# Designing a minibinder against serine O-acetyltransferase

The target is serine O-acetyltransferase from Bacteroidales.

Target sequence: MKSLLRPFFWLIYHHLCSKYGIQISSFTKIGSGFYLGHGVGVVINKSAEIGSNVTISQFVTIGSSKGKAATIADNVYIGPSVCLVEDVIIGHDSIVGAGSVVTKNVPPHCMVAGNPAKIIKKYNLVTKNWDKYSD

Starting binder: SPTLRDIARTIDRIIAALEAGDDAAAERYSNELSAMMFEFMPEKTSQDARREALNLLARLILWLENN

Folding the sequences together gives this model.
Amino acid sequence: MKSLLRPFFWLIYHHLCSKYGIQISSFTKIGSGFYLGHGVGVVINKSAEIGSNVTISQFVTIGSSKGKAATIADNVYIGPSVCLVEDVIIGHDSIVGAGSVVTKNVPPHCMVAGNPAKIIKKYNLVTKNWDKYSD
Amino acid sequence: SPTLRDIARTIDRIIAALEAGDDAAAERYSNELSAMMFEFMPEKTSQDARREALNLLARLILWLENN
Repeated sequence: MKSLLRPFFWLIYHHLCSKYGIQISSFTKIGSGFYLGHGVGVVINKSAEIGSNVTISQFVTIGSSKGKAATIADNVYIGPSVCLVEDVIIGHDSIVGAGSVVTKNVPPHCMVAGNPAKIIKKYNLVTKNWDKYSD
Repeated sequence: SPTLRDIARTIDRIIAALEAGDDAAAERYSNELSAMMFEFMPEKTSQDARREALNLLARLILWLENN
């Protein structure tokens, strides 16, 4: 039954959000444009703040034990199997690569990956391309 | 007209039916929730209230994924 109800309610959710120009947060502060990819194994603590146009893939954990869960700014993509530790801020227009453990803030326009996550690309606003980044 | 409390209560009933393995009840309450959402959205409902109703639905979707 659950496997039938999930796509059923997902279609209703997407339709109503589109019809009324609303892209909606969960129990947290989530901006417009939120897209829950496959949604499998996703855990989002109620203290998380999620901006507009954010995509969260399967098996993502945005948790908290005593602190505040992560803040995700606008236009962010969170790849599958990502863990965001508490008190981190993911800057706008950034990408968190699959399998990453994010332990530090991510600047805007950055692509991060790894455990612990490190910046691997930065978006060049002039050329409109993702450039390789290395220390 | 349905209220945010009615929506939340119906979500709880869907979850309870699924946990009990009562697929017929889960389907019935799911159809009720669908009807409630479509009735709630177009009335004199503020964007904040629409957002809250859709947040409740998103939480059900996440629960279905995690369970």

All structures and outcomes here are computer predictions, and none comes from an experiment.

## Design 1: L64W/E65I

What happens when both swaps enter the binder's third helix?

Result: Predicted affinity is lower than the starting binder's, which remains the incumbent. L64 lies against target K2, L5 and R6, and E65 forms a salt bridge with that arginine. The variant has no reliable pose, so added bulk and lost charge are only possible causes.

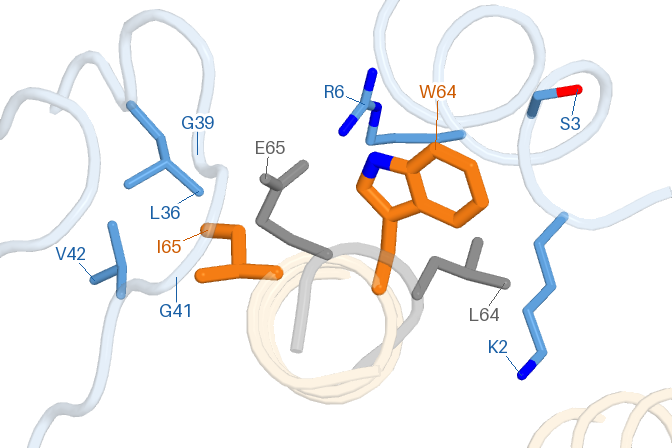
L64W/E65I overlaid near target K2 and R6, with old side chains gray, new ones orange and target residues blue. Throughout, dashed lines are the polar contacts of just the one model drawn; only those that persist from model to model count as bonds in the text.

## Design 2: I61W

How does tryptophan fare in place of this third-helix isoleucine?

Result: The swap is predicted to diminish binding. I61 nestles among target F9, W10 and Y13. With tryptophan the binder cannot be placed confidently, suggesting the ring is too large.

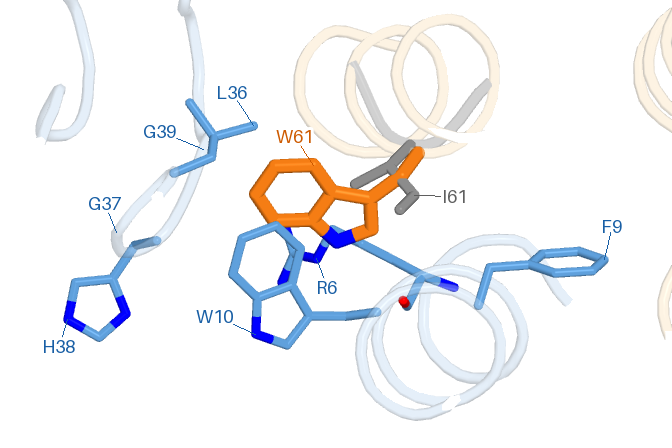
I61W overlaid near target R6, F9 and W10.

## Design 3: A58F/L62D

What follows from adding a ring and an acid to the third helix?

Result: Predicted affinity is higher, making this the incumbent. A58 reaches only target Y13, whereas F58 also meets W10, I30 and F34, plausibly filling a hydrophobic hollow. L62 grazes target S26, while D62 contacts S32 and hydrogen-bonds to the G33 backbone. Binder N55 also gains a bond to the target's L36 backbone. Either swap could be responsible.

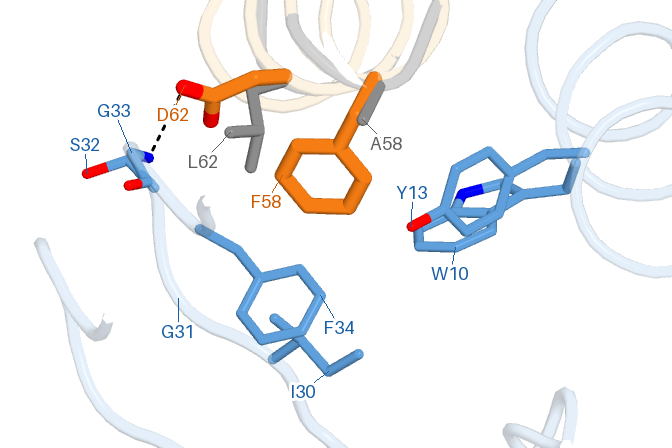
A58F/L62D in an overlay with target W10, Y13, I30 and G31 through F34.

## Design 4: S34V/L64Q

What if second-helix S34 turns hydrophobic while L64 turns polar?

Result: Predicted affinity is much lower, and no dependable pose emerges. In the incumbent, S34 touches target F8, and L64 covers K2 and L5. Glutamine may suit that greasy contact poorly, and branched valine may strain the helix.

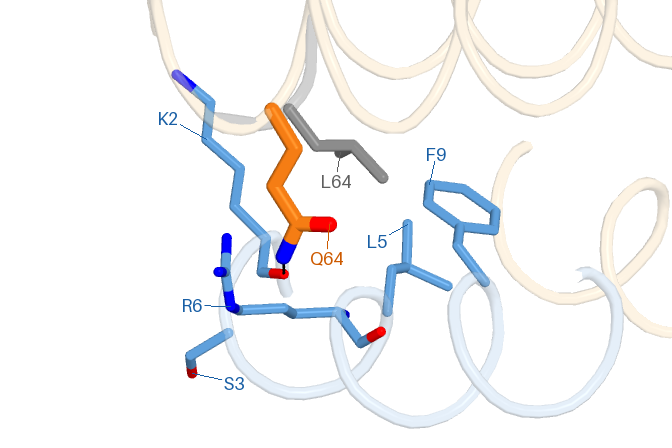
L64Q beside target K2, L5 and R6.

## Design 5: R51Y/N67Y

What do tyrosines in the third helix and at the binder's tip do?

Result: They are predicted to boost binding greatly, and both carry forward. R51 hydrogen-bonds to target Y35 and the G37 backbone. Y51 instead rests on I22, H38, G39 and V40, a largely nonpolar patch that may favor a ring. Y67 keeps the backbone bond to target K2 and adds packing there. Their separate shares are unknown.

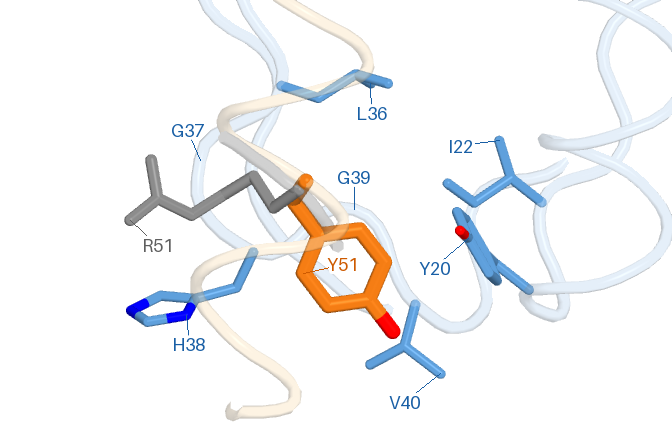
R51Y with target I22 and L36 through V40.

## Design 6: I61K

How does lysine compare with isoleucine here?

Result: Predicted affinity falls sharply, with no trustworthy pose. The incumbent's I61 contacts target R6, F9, W10 and Y13, so lysine would probably bury a charge among rings, near an arginine. Together with I61W, this suggests a need for a compact hydrophobic residue.

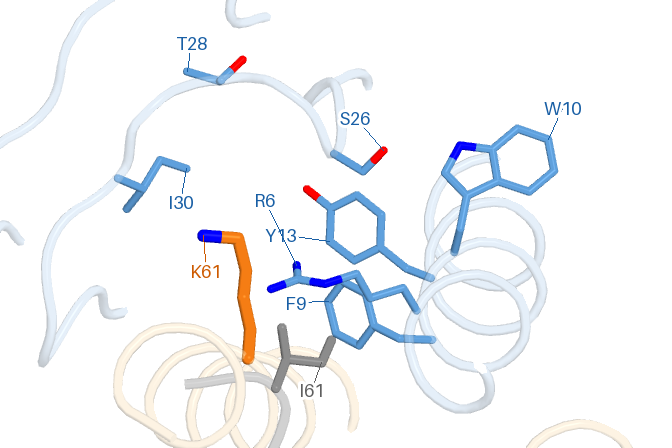
I61K near target R6, F9, W10 and Y13.

## Design 7: E27I/N55R

What comes of isoleucine in the second helix and arginine in the third?

Result: The pair is predicted to diminish binding greatly. I27 sits on target M1, which E27 only brushes. However, R55 gives up the asparagine's contact with target Y35 and its bond to the L36 backbone, merely skimming S26. Binder D48 and Y51 also lose target H38. Arginine may be too long for this spot.

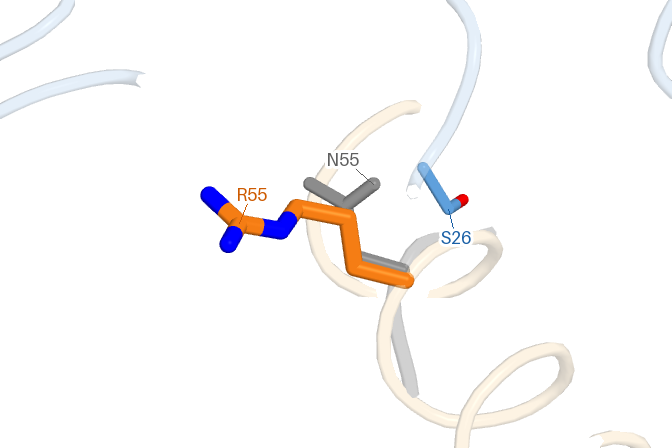
N55R in an overlay with target S26.

## Design 8: L60K/Y67D

What is the effect of charges in the third helix and at the tip?

Result: Predicted affinity is far lower, and the pose becomes uncertain. L60 normally leans on target F9, and Y67 on K2. Aspartate might complement that lysine, but both swaps remove nonpolar surface, a likely cost.

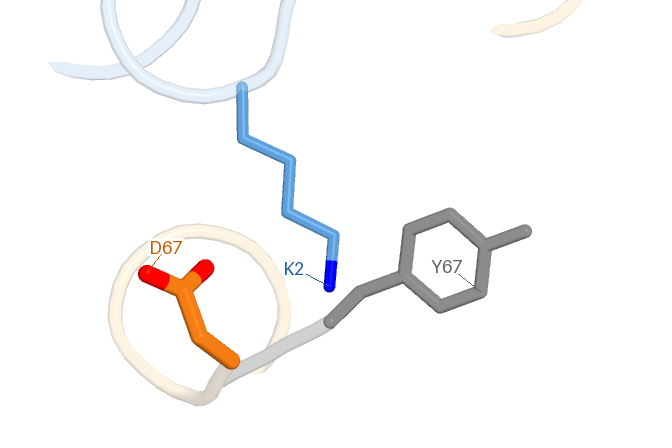
Y67D beside target K2.

## Design 9: I14M/L64A

How does the binder respond to a longer first-helix residue and a shorter one at 64?

Result: A large drop in binding is predicted. M14 keeps the isoleucine's contact with target F9, but A64 retains only R6, releasing K2 and L5. The binder's second helix also loses contacts with target M1, F8 and F9. Leucine may help seat this end, though I14M could contribute to the drop.

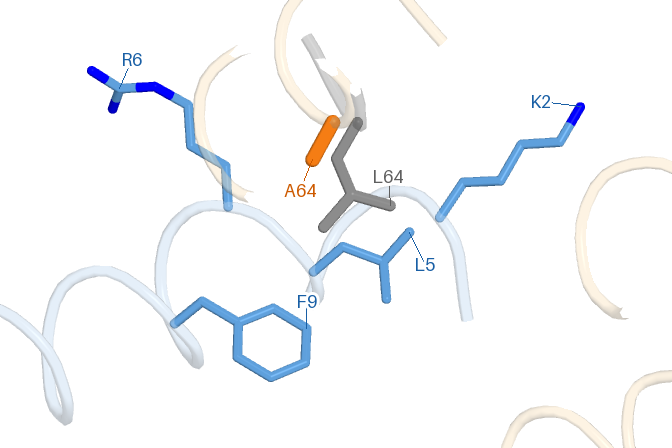
L64A with target K2, L5, R6 and F9.

## Design 10: M41F/Y51R

What if second-helix M41 becomes aromatic and arginine returns to 51?

Result: Predicted affinity is much lower. F41 keeps target L16 and Y20, loses K19 and adds a backbone hydrogen bond with Y20. R51 regains its bonds to target Y35 and G37 but leaves I22, G39 and V40. This fits design 5 in favoring tyrosine, although neither comparison isolates it.

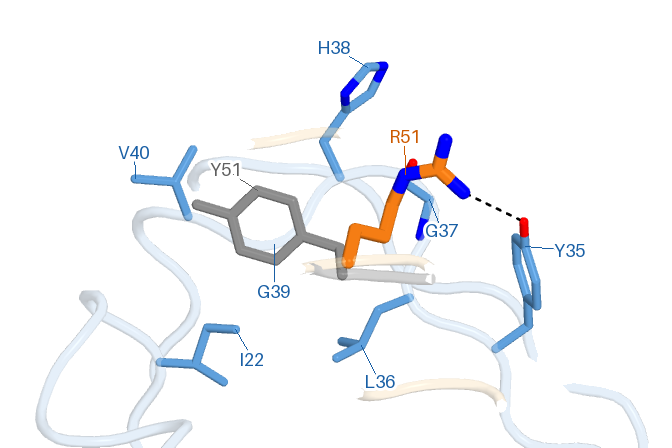
Y51R with target I22 and Y35 through V40.

## Design 11: L60Y

How does a ring fare at position 60?

Result: The swap is predicted to diminish binding. Like leucine, Y60 touches target F9, but binder I14 loses F9 and binder L18 loses target M1. The larger side chain may nudge the first helix away.

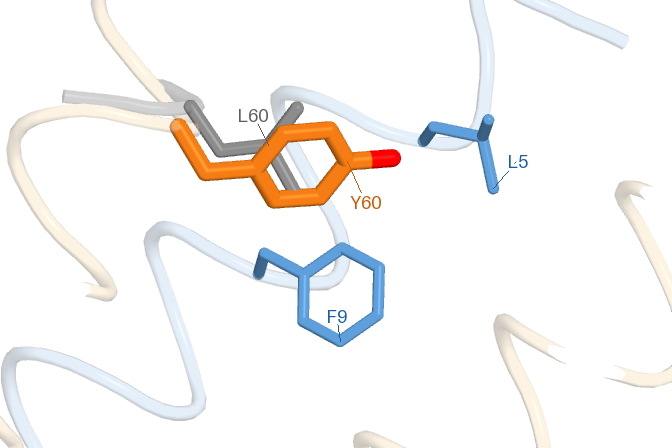
L60Y near target L5 and F9.

## Design 12: E27I/N55L

What happens when E27I accompanies leucine at 55?

Result: Predicted affinity is far below the incumbent's. I27 again meets target M1, while L55 leaves Y35 and L36 and scarcely reaches I24. Leucine cannot make the asparagine's hydrogen bond, and binder D48 and Y51 again lose target H38. Because design 7 shares E27I, that swap cannot be cleared.

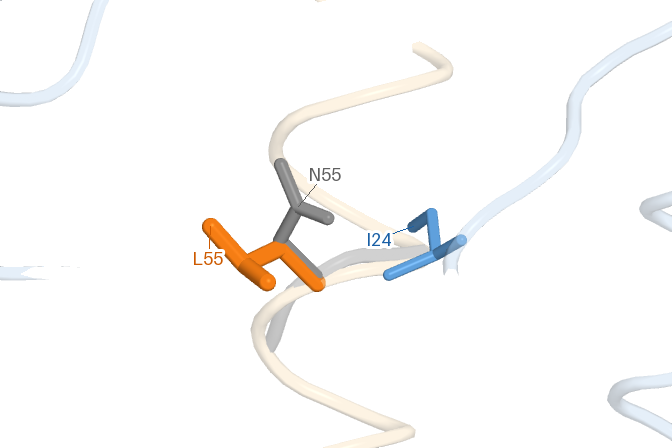
N55L in an overlay with target I24.

## Design 13: D23Y/N55Y

What do tyrosines at second-helix position 23 and at 55 bring?

Result: They are predicted to diminish binding substantially. Y23 contacts target M1, as aspartate does, but Y55 finds no lasting partner. Binder D48 and Y51 lose target H38 even without E27I, pointing to position 55 as the common cause.

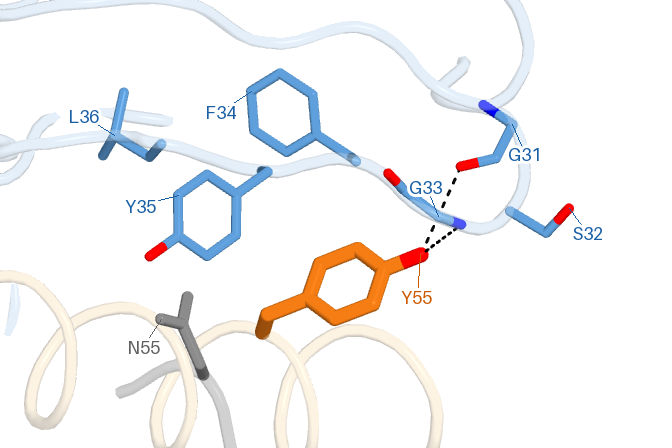
N55Y near target G31 through L36.

## Design 14: L54I

What changes when this third-helix leucine becomes its isomer?

Result: Predicted affinity is higher, and this becomes the incumbent. I54 keeps target Y13, L16 and Y20 but drops C17. Farther along, binder L64 gains a backbone hydrogen bond with target R6, and binder E65 trades its R6 salt bridge for a bond to target W10. The contacts do not clearly explain the gain.

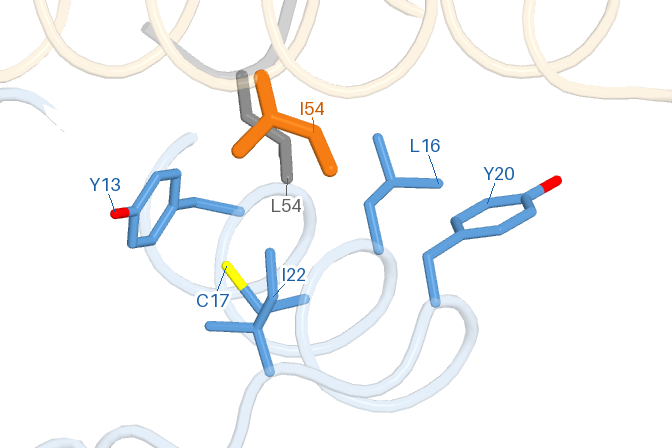
L54I among target Y13, L16, C17, Y20 and I22.

## Design 15: E52F/N55V

How do two hydrophobic swaps fare opposite the target's Y35 loop?

Result: Predicted affinity is essentially unchanged, so the incumbent stays. F52 touches target Y35 without the glutamate's hydrogen bond. V55 gives up the backbone bond but fits against target F34 and L36. That bond therefore seems dispensable, at least alongside F52, and small size may matter more.

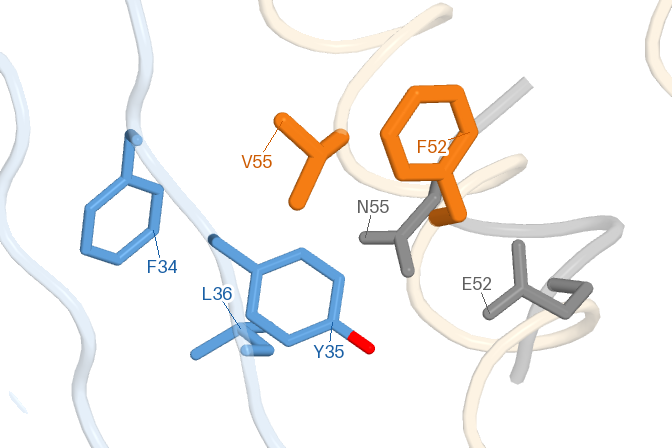
E52F/N55V with target F34, Y35 and L36.

## Design 16: N55H/D62E

What if both third-helix residues grow while staying polar?

Result: Predicted affinity drops steeply. Neither replacement holds a stable contact, so the bonds to the target's L36 and G33 backbones disappear, and binder E52 no longer rests against target Y35. Short side chains probably fit this loop better, though either swap could dominate.

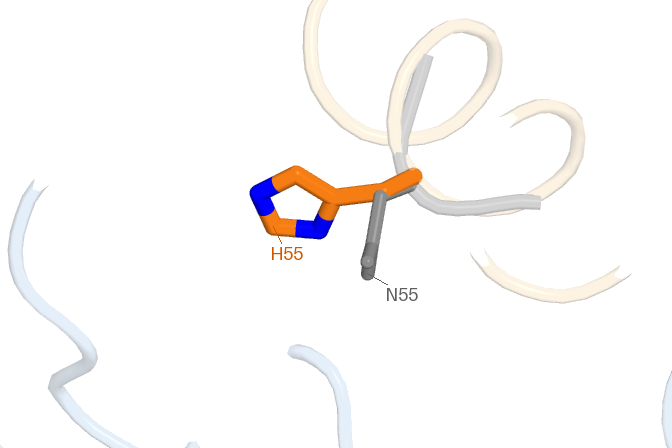
N55H in an overlay, with no target residue near enough to draw.

## Design 17: R50L/L60D

What follows from a leucine and an acid in the third helix?

Result: The swaps are predicted to diminish binding severely, leaving no credible pose. R50 normally lies along target Y20, and L60 against F9. An acid beside that ring is probably unfavorable, but R50L may also matter.

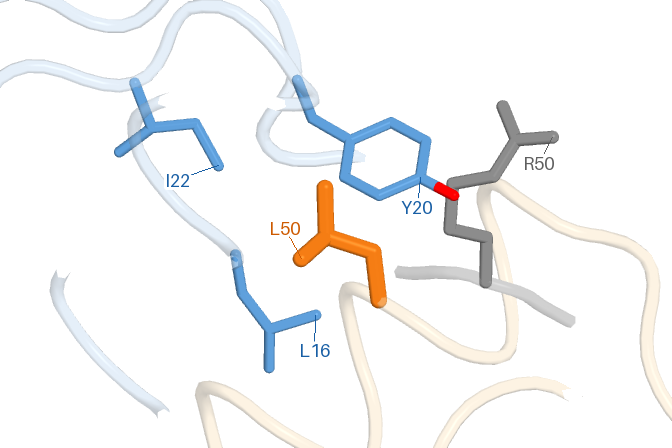
R50L near target L16, Y20 and I22.

## The final binder

Design 14 is the best overall, carrying R51Y/L54I/A58F/L62D/N67Y. Its interface is modelled with confidence, and its predicted affinity is much higher than the starting binder's.

Final sequence: SPTLRDIARTIDRIIAALEAGDDAAAERYSNELSAMMFEFMPEKTSQDARYEAINLLFRLIDWLENY

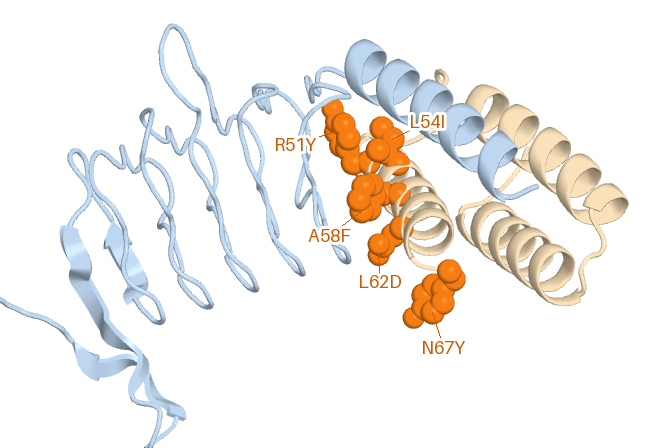
The final complex, with the target pale blue, the binder pale orange and changed side chains as orange spheres.

## What this target wants

The predictions favor a hydrophobic third-helix face against the target's F9, W10, Y13, L16 and Y20. On the binder, that means isoleucine at 54 and 61 and leucine at 60 and 64, supported by L57 and by I14, L18, L33, M37 and F38 from the other helices. Binder F58 and Y51 extend this face toward target F34 and V40, although each arrives with a partner swap.

Along the target's loop from S32 to L36, the predictions favor short binder side chains: aspartate at 62 and asparagine at 55, with valine tolerated at 55 alongside F52.

They disfavor larger residues at binder position 55, charges or bulky rings at 60 and 61, and replacing L64. The evidence is cleanest for positions 54, 60 and 61, where swaps are tested alone.